A phenylalanine sits near the start of a helix in our target, a carrier domain-containing protein from the Parcubacteria group. A leucine and a methionine follow it, and charged residues border the site. Every structure and every change in binding we discuss is a prediction, with nothing measured.

Here is the target: MKDAEVKLRKLLSDILKIAPDTITDDTSPETTESWDSFNGLMIAAELEKTYQVEFTMDEIITTKNVGDIKKNLRNHHIDI

And here is our starting design, an 88-residue minibinder: SEIEDEIERLFRLMVQYLEYLVREYFGDYDDEFSEEVDDALEEMEEEWNQIDVDGPDFEDDIRRIFFKFEDKIFELIDKKLKEKEEEQ

Computed backbone of the complex, before any changes:
Amino acid sequence: MKDAEVKLRKLLSDILKIAPDTITDDTSPETTESWDSFNGLMIAAELEKTYQVEFTMDEIITTKNVGDIKKNLRNHHIDI
Amino acid sequence: SEIEDEIERLFRLMVQYLEYLVREYFGDYDDEFSEEVDDALEEMEEEWNQIDVDGPDFEDDIRRIFFKFEDKIFELIDKKLKEKEEEQ
């Protein structure tokens, strides 16, 4: 597992209060009750800090699942 | 401090998100509606600045403020949509 993915799983686990080994690319607000609009912004803020990137609001709003988070990070040149 | 930087980043994203919600429903909108949105965001900032960042209820307080003003923005959007329907 790449270092960036380990960081992502810990970040999501801490904010969403779910076990890191339950997280898949399909993990989403629809499958995760704790992933409300506030925690979505908390995730975005923590992603920007952790990976030293700045997301557009369009990227944040169109994120449907963890797989989309990985795609956005790859678009910002993070090896994940 | 690092904590203050994180809090400022979160607030910026909250404001940007609420502004984005309005733009998603309305590409162009009148000065009166813009003032209502700006007034709501200013009120949110005032409440945000009153939070005790060292208090035991800090996270609950920022969550409460966020959802309060998300609800307010949706109310302004709903009001504006009804006004446009009545003008037709």
């Amino acid at each position: 597992m790449k270092d960036a993915e380990v960081k992502l799983r810990k970040l999501l686990s801490d904010i969403l209060k779910i076990a890191p080994d339950t997280i898949t690319d399909d993990t989403s607000p629809e499958t995760t009750e704790s992933w409300d609009s506030f925690n979505g912004l908390m995730i975005a803020a923590e992603l920007e800090k952790t990976y030293q990137v700045e997301f557009t609001m369009d990227e944040i709003i169109t994120t449907k699942n963890v797989g989309d988070i990985k795609k956005n990070l790859r678009n910002h040149h993070i090896d994940i | 401090s690092e904590i203050e930087d994180e809090i400022e980043r979160l607030f910026r994203l909250m404001v940007q998100y609420l502004e984005y919600l309005v733009r998603e429903y309305f590409g162009d909108y009148d000065d009166e509606f813009s003032e209502e949105v700006d007034d709501a965001l200013e009120e949110m900032e005032e409440e945000w600045n009153q939070i005790d960042v060292d208090g035991p209820d800090f996270e609950d307080d920022i969550r409460r403020i966020f959802f309060k003003f998300e609800d307010k923005i949706f109310e302004l959007i709903d009001k504006k949509l009804k006004e446009k329907e009545e003008e037709q």

The binder faces the site with its first and third helices. Mutations are always in the binder, and each variant is built on the running best, initially this design.

## Variant 1: Positions 16, 17 and 67

With Q16L, Y17L and F67W, the binder likely ranks far below the starting design. Its Tyr17 lay against the target's Leu41, Met57 and Ile61, whereas the shorter leucine finds no steady partner. Leu16 settles on the target's Met57 and Trp67 adds Ser37, apparently without making up the loss.

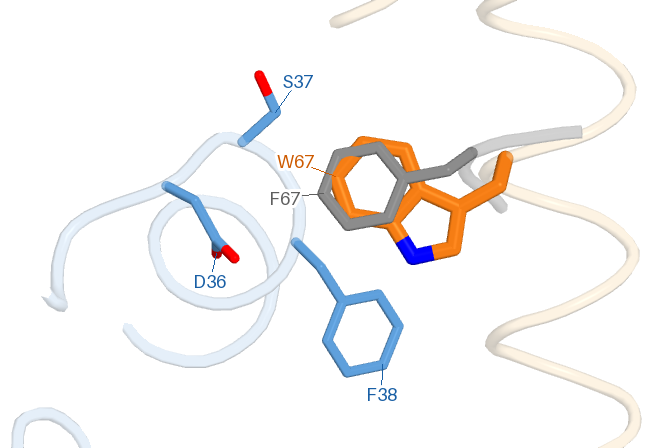
F67W beside the target's Asp36, Ser37 and Phe38, with the old side chain gray, the new one orange and target residues blue. Throughout, dashed lines are the polar contacts of just the one model drawn; some don't hold up in repeat predictions, and the text doesn't count them.

## Variant 2: Along the first helix

E6V, Y17Q and Y20K come out strongly unfavorable for predicted binding. Val6 cannot keep the salt bridge to the target's Lys49. Replacing the two tyrosines with flexible polar chains costs both their contacts with the target's Met57, plus a hydrogen bond to Asp58, plausibly leaving this hydrophobic patch poorly covered.

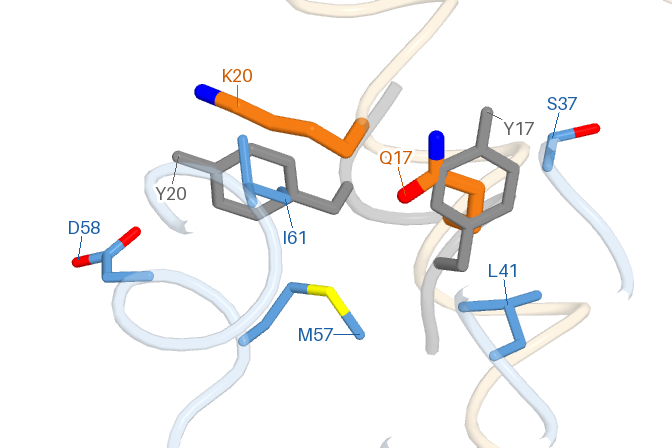
Y17Q and Y20K near the target's Leu41, Met57, Asp58 and Ile61.

## Variant 3: Mostly the third helix

Y17W, R63K, F66L and E70D seem to hurt modelled binding badly. The original residues covered the target's Ser37, Phe38 and Leu41, with Arg63 pairing with its Asp36. The variant cannot be placed reliably, so we have no new contacts to explain the drop.

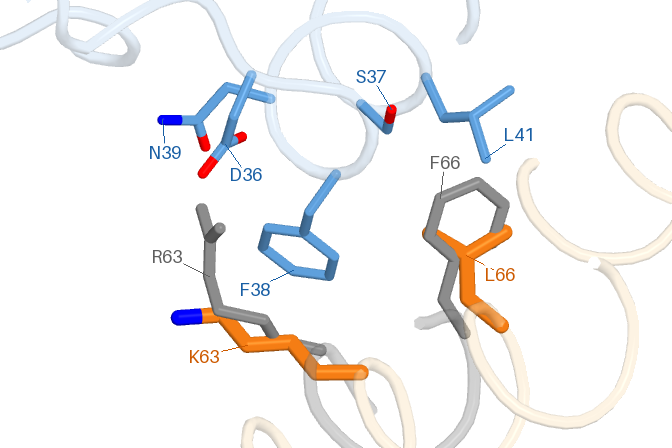
F66L and R63K near the target's Asp36, Phe38 and Leu41.

## Variant 4: Two tryptophans and a threonine

The predicted effect of E6W, Y20W and F66T is severely detrimental. Trp6 gains the target's Met42, Ala45 and Glu46, but Trp20 keeps only Ile61. Where the binder's Phe66 spanned the target's Ser37, Phe38 and Leu41, little threonine reaches just Phe38, which may leave a gap.

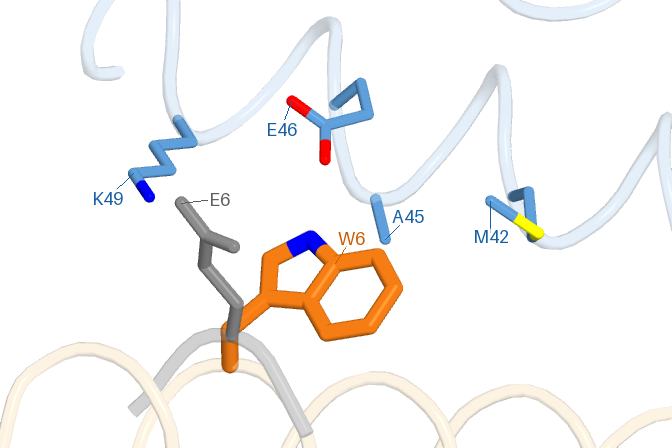
E6W beside the target's Met42, Ala45, Glu46 and Lys49.

## Variant 5: Positions 2, 9, 59 and 70

Given E2Q, R9W, E59Q and E70P, we expect a far weaker binder. No trustworthy arrangement emerges. Tryptophan cannot reproduce Arg9's salt bridge to the target's Glu48, and proline removes Glu70's hydrogen bond to its Ser37. Proline also tends to disrupt helices, but we cannot assign the blame.

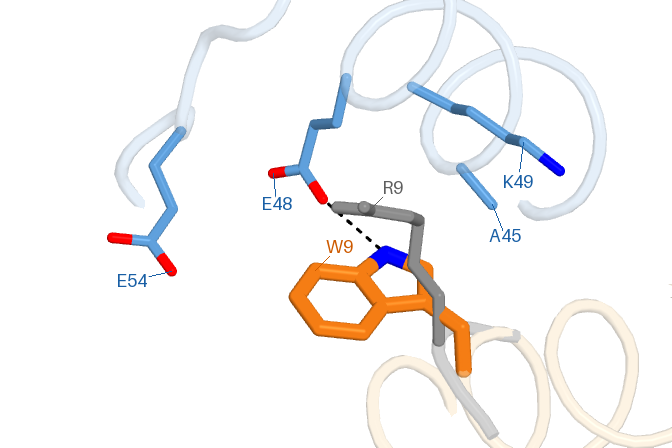
R9W near the target's Ala45, Glu48, Lys49 and Glu54.

## Variant 6: Three alanines and a leucine

For L10A, Q16A, Y17L and E70A, the prediction is very unfavorable. Ala10 falls short of the target's Phe38, and Ala70 cannot hydrogen-bond to Ser37. This time Leu17 does reach the target's Met57, Ile60 and Ile61, although it gives up Leu41. The same side chain can sit differently as its neighbors change.

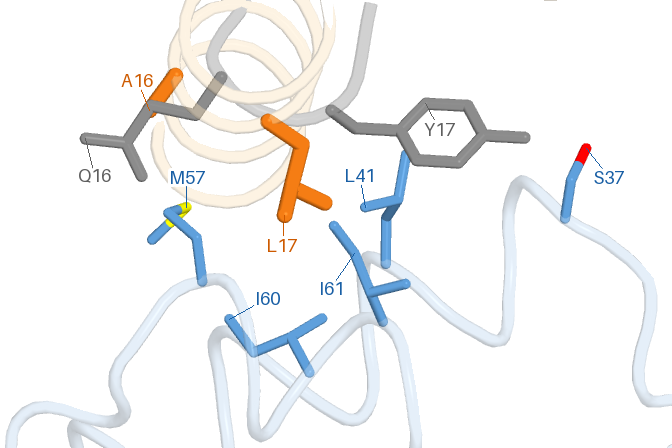
Y17L and Q16A near the target's Leu41, Met57, Ile60 and Ile61.

## Variant 7: Positions 9, 16, 66 and 67

R9Q, Q16H, F66M and F67Y appear to do great harm to computed binding. They remove a charge facing the target's Glu48 and alter both rings that met its Phe38. With no dependable model of this complex, those remain only possible causes.

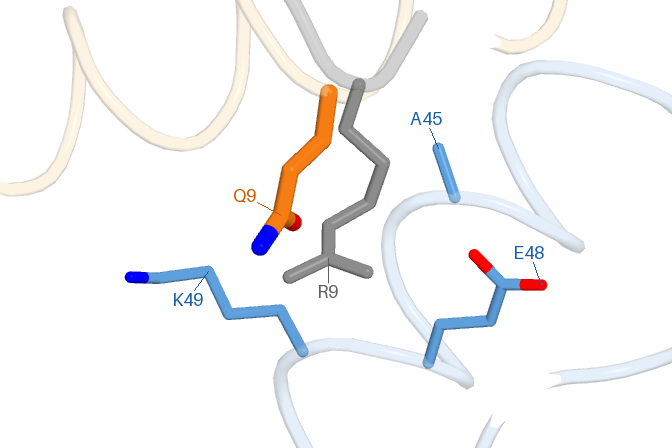
R9Q near the target's Ala45, Glu48 and Lys49.

## Variant 8: Smaller side chains

The modelled effect of Y17L, R63S and F66A is heavily detrimental. Again, the binder's placement is uncertain. Three large side chains that touched the target's Phe38 or Leu41 shrink together, so lost packing is a reasonable guess.

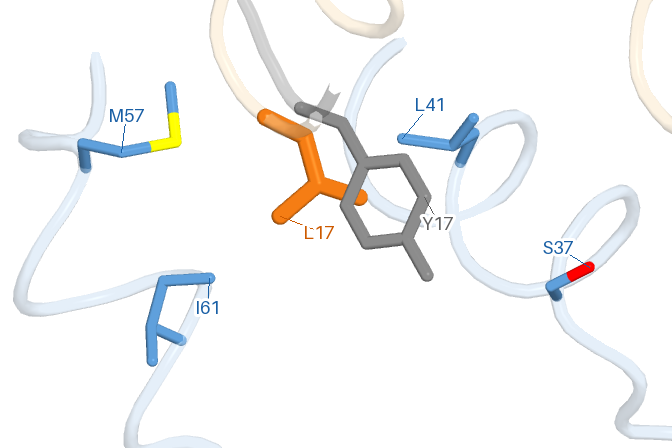
Y17L near the target's Ser37, Leu41, Met57 and Ile61.

## Variant 9: Positions 6, 10, 13 and 67

With E6K, L10I, L13V and F67H, the predicted ranking falls far below the running best. Lys6 loses the salt bridge to the target's Lys49. Leu10 touched the target's Phe38, Leu41 and Met42, but isoleucine keeps only Met42. Val13 trades the target's Ala44 for Leu41, and His67 merely grazes Phe38. The hydrophobic center seems to loosen.

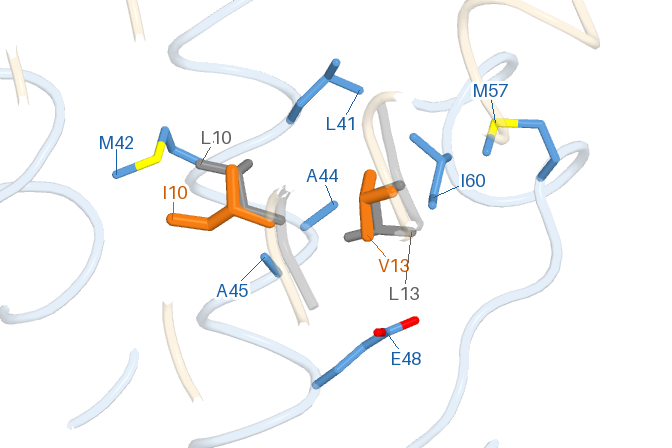
L13V and L10I near the target's Leu41, Met42, Ala44 and Ala45.

## Variant 10: Positions 6, 25, 53 and 59

E6F, Y25E, V53L and E59L are favorable for predicted binding, and we carry all four forward as the new running best. Glu6 paired with the target's Lys49 but sat near the like-charged Glu46. Phe6 instead lies across Met42, Ala45 and Glu46, and Leu59 also meets the target's Met42, which glutamate only brushed.

Covering that methionine with nonpolar side chains plausibly outweighs the lost salt bridge. The binder's positions 25 and 53 make no steady target contact, though no single mutation is isolated here.

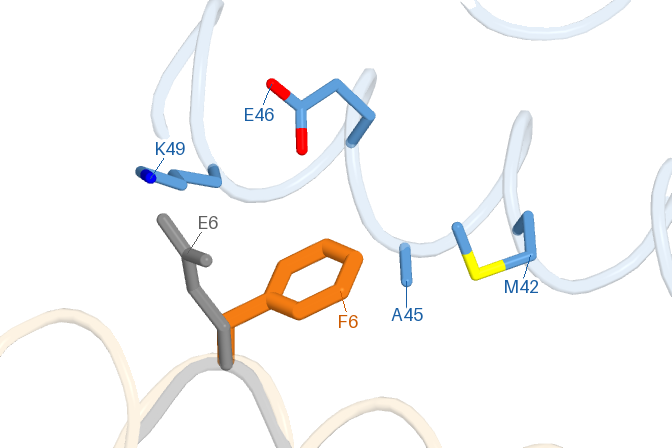
E6F beside the target's Met42, Ala45, Glu46 and Lys49.

## Variant 11: Positions 6, 9, 20 and 63

F6M, R9Q, Y20Q and R63V look very damaging to predicted binding. They remove rings from beside the target's Met42 and Ile61, and arginines from beside its Glu48 and Asp36. No convincing complex is found, so the cause stays open.

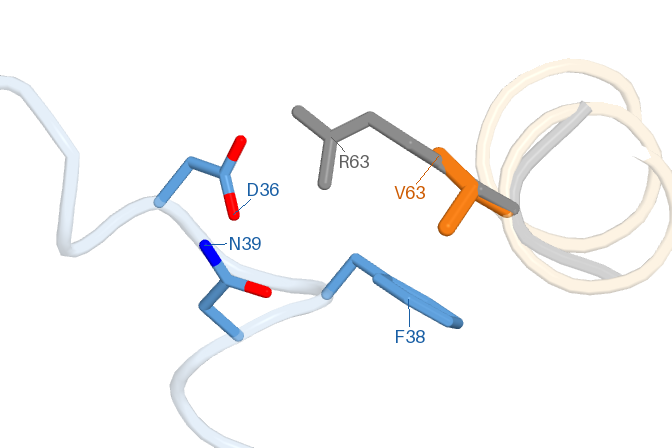
R63V, with the variant laid onto the earlier design's pose, near the target's Asp36, Phe38 and Asn39.

## Variant 12: Moving the rings

The computed effect of L13W, Q16F, Y17N and E70Y is detrimental. Trp13 spreads beyond the target's Ala44 and Ala45 to Leu41, Glu48, Met57 and Ile60, and Phe16 adds Ile61. Yet Asn17 keeps only the target's Leu41, and Tyr70 loses the hydrogen bond to Ser37. New contacts do not guarantee a better design.

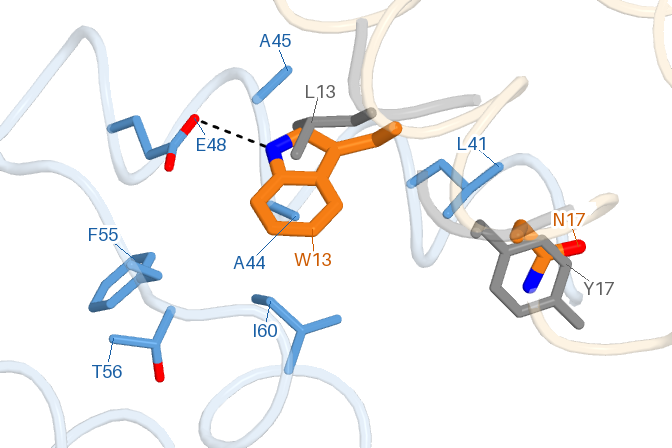
L13W and Y17N near the target's Leu41, Ala44, Ala45, Glu48 and Ile60.

## Variant 13: Positions 6, 9, 13 and 59

With F6H, R9N, L13I and L59H, the binder likely ranks alongside the running best, which we keep. Both histidines let go of the target's Met42, and Ile13 exchanges Ala44 for Leu41. However, His6 hydrogen-bonds to the target's Glu46, and Asn9 to Glu48 and the Ala45 backbone. These polar contacts may offset the lost packing.

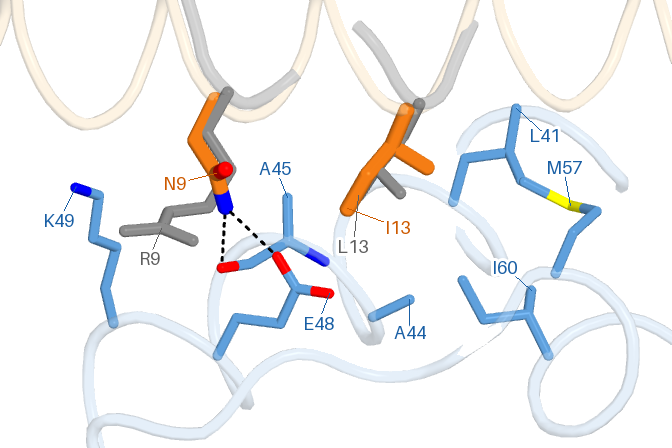
L13I and R9N near the target's Leu41, Ala45, Glu48 and Lys49.

## Variant 14: Positions 17, 23 and 62

Y17F, R23E and I62V make little difference to predicted binding, and we leave them behind. Phe17 keeps the tyrosine's partners on the target, Ser37, Leu41, Met57 and Ile61, suggesting that the hydroxyl is dispensable. Val62 still meets the target's Phe38, and position 23 stays out of contact.

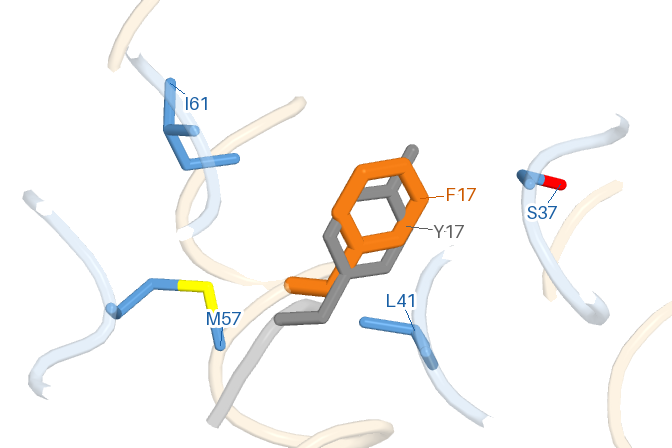
Y17F beside the target's Ser37, Leu41, Met57 and Ile61.

## Variant 15: Positions 7, 20 and 33

I7L, Y20T and F33V seem to help modelled binding, and this becomes the running best. Thr20 rests on the target's Ile61, as the tyrosine did, while the other two positions have no steady partner on the target. The binder's Leu10 even loses Phe38, and its Tyr17 loses Ile61. The contacts do not explain this gain.

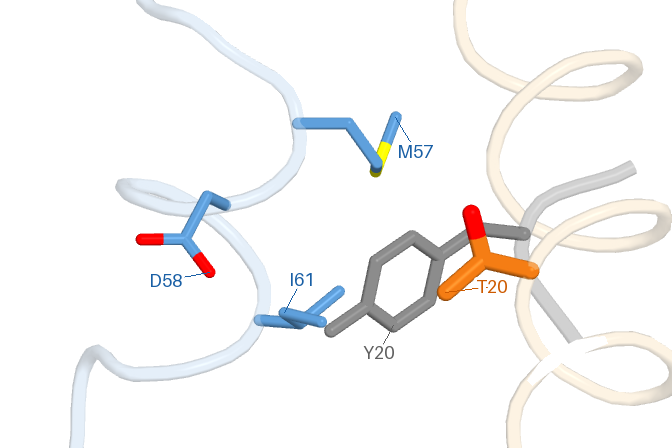
Y20T near the target's Met57, Asp58 and Ile61.

## Variant 16: Positions 24, 41 and 79

The expected effect of E24Q, L41V and K79A on binding is roughly neutral, so the running best stands. Gln24 skims the target's Ile61, just as glutamate did. The binder's own positions 41 and 79 lie outside the interface, consistent with so little change.

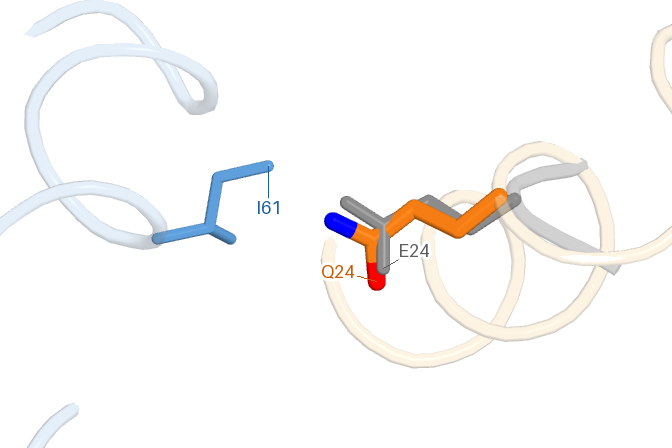
E24Q beside the target's Ile61.

## Variant 17: Positions 6, 16 and 62

With F6M, Q16L and I62R, the binder probably ranks below the running best. Met6 retains the target's Glu46 but loses Met42 and Ala45, while Leu16 stays on Met57. Arg62 hardly reaches the target's Phe38, where isoleucine offered a nonpolar surface. Poorer packing at both places could account for the drop.

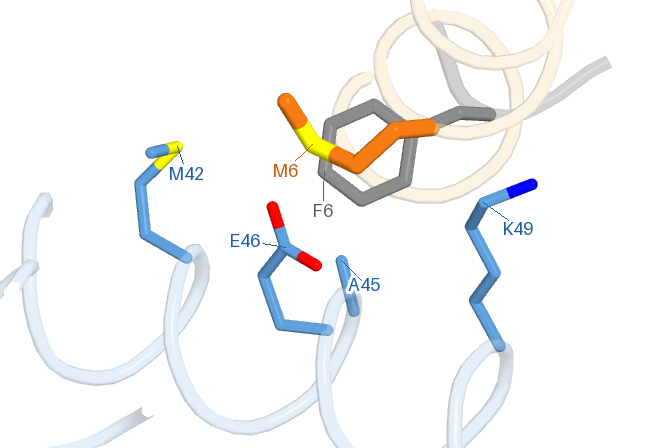
F6M near the target's Met42, Ala45, Glu46 and Lys49.

## Variant 18: Positions 17, 62, 67 and 70

Y17L, I62M, F67Q and E70L are predicted to be unfavorable. Met62 stays on the target's Phe38, but Gln67 loses both Phe38 and Asp36. Leu17 holds the target's Leu41 and Met57 while dropping Ser37, and Leu70 cannot hydrogen-bond to that serine. This end of the site seems less well held.

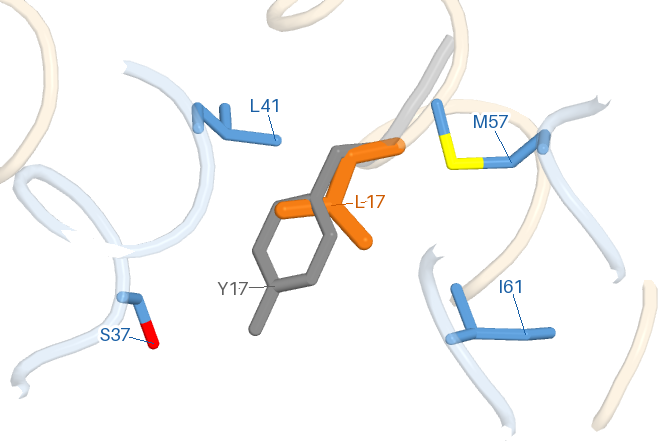
Y17L beside the target's Ser37, Leu41, Met57 and Ile61.

## Variant 19: Changing charges

R9E, E24M and R63A seem to matter little for predicted binding, and the running best stays. Glu9 replaces salt bridges to the target's Glu48 and Glu54 with like-charge neighbors, and Ala63 loses the bridge to Asp36 while still touching Phe38. Perhaps other contacts compensate: Met24 packs against the target's Ile61, and the binder's Arg12 picks up Glu54.

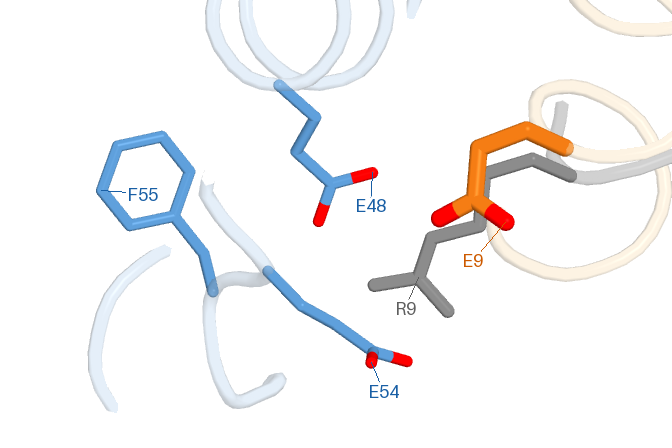
R9E near the target's Glu48, Glu54 and Phe55.

## What the predictions favor

Our best design is variant 15, which carries E6F, I7L, Y20T, Y25E, F33V, V53L and E59L. It is predicted to bind better than the start, with a confidently modelled interface.

Its sequence is: SEIEDFLERLFRLMVQYLETLVREEFGDYDDEVSEEVDDALEEMEEEWNQIDLDGPDFLDDIRRIFFKFEDKIFELIDKKLKEKEEEQ

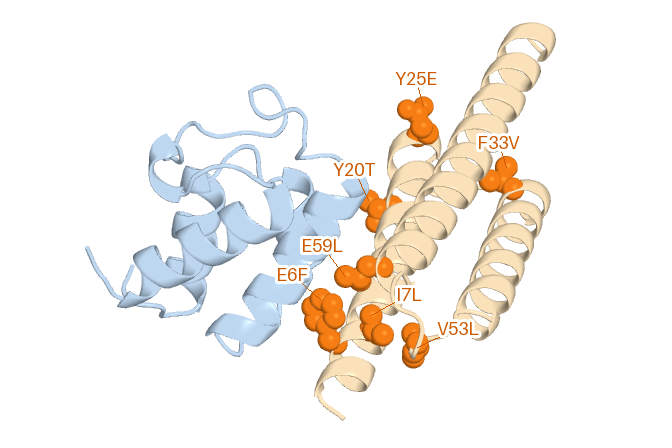
The whole final complex, with the target pale blue, the binder pale orange and side chains that differ from the start as orange spheres.

The predictions favor nonpolar cover over the target's Phe38, Leu41, Met42 and Met57. On the binder, that means Phe66, Phe67 and isoleucine or valine at 62 around the target's Phe38, with Leu10 and Met14 on its Leu41. Position 17 suits tyrosine or phenylalanine, reaching from Leu41 to Met57. Phe6 and Leu59 cover the target's Met42, although a variant with histidines there and new hydrogen bonds does about as well. Leu13 faces the target's Ala45, and threonine at 20 is enough for Ile61.

Among polar contacts, the predictions favor keeping Glu70 on the target's Ser37, while the salt bridges of the binder's Arg9 and Arg63 look replaceable. They argue against shrinking Leu10, giving up the rings at 17, 66 or 67, or putting a charge at 62. Because mutations always come in groups here, each preference remains an inference.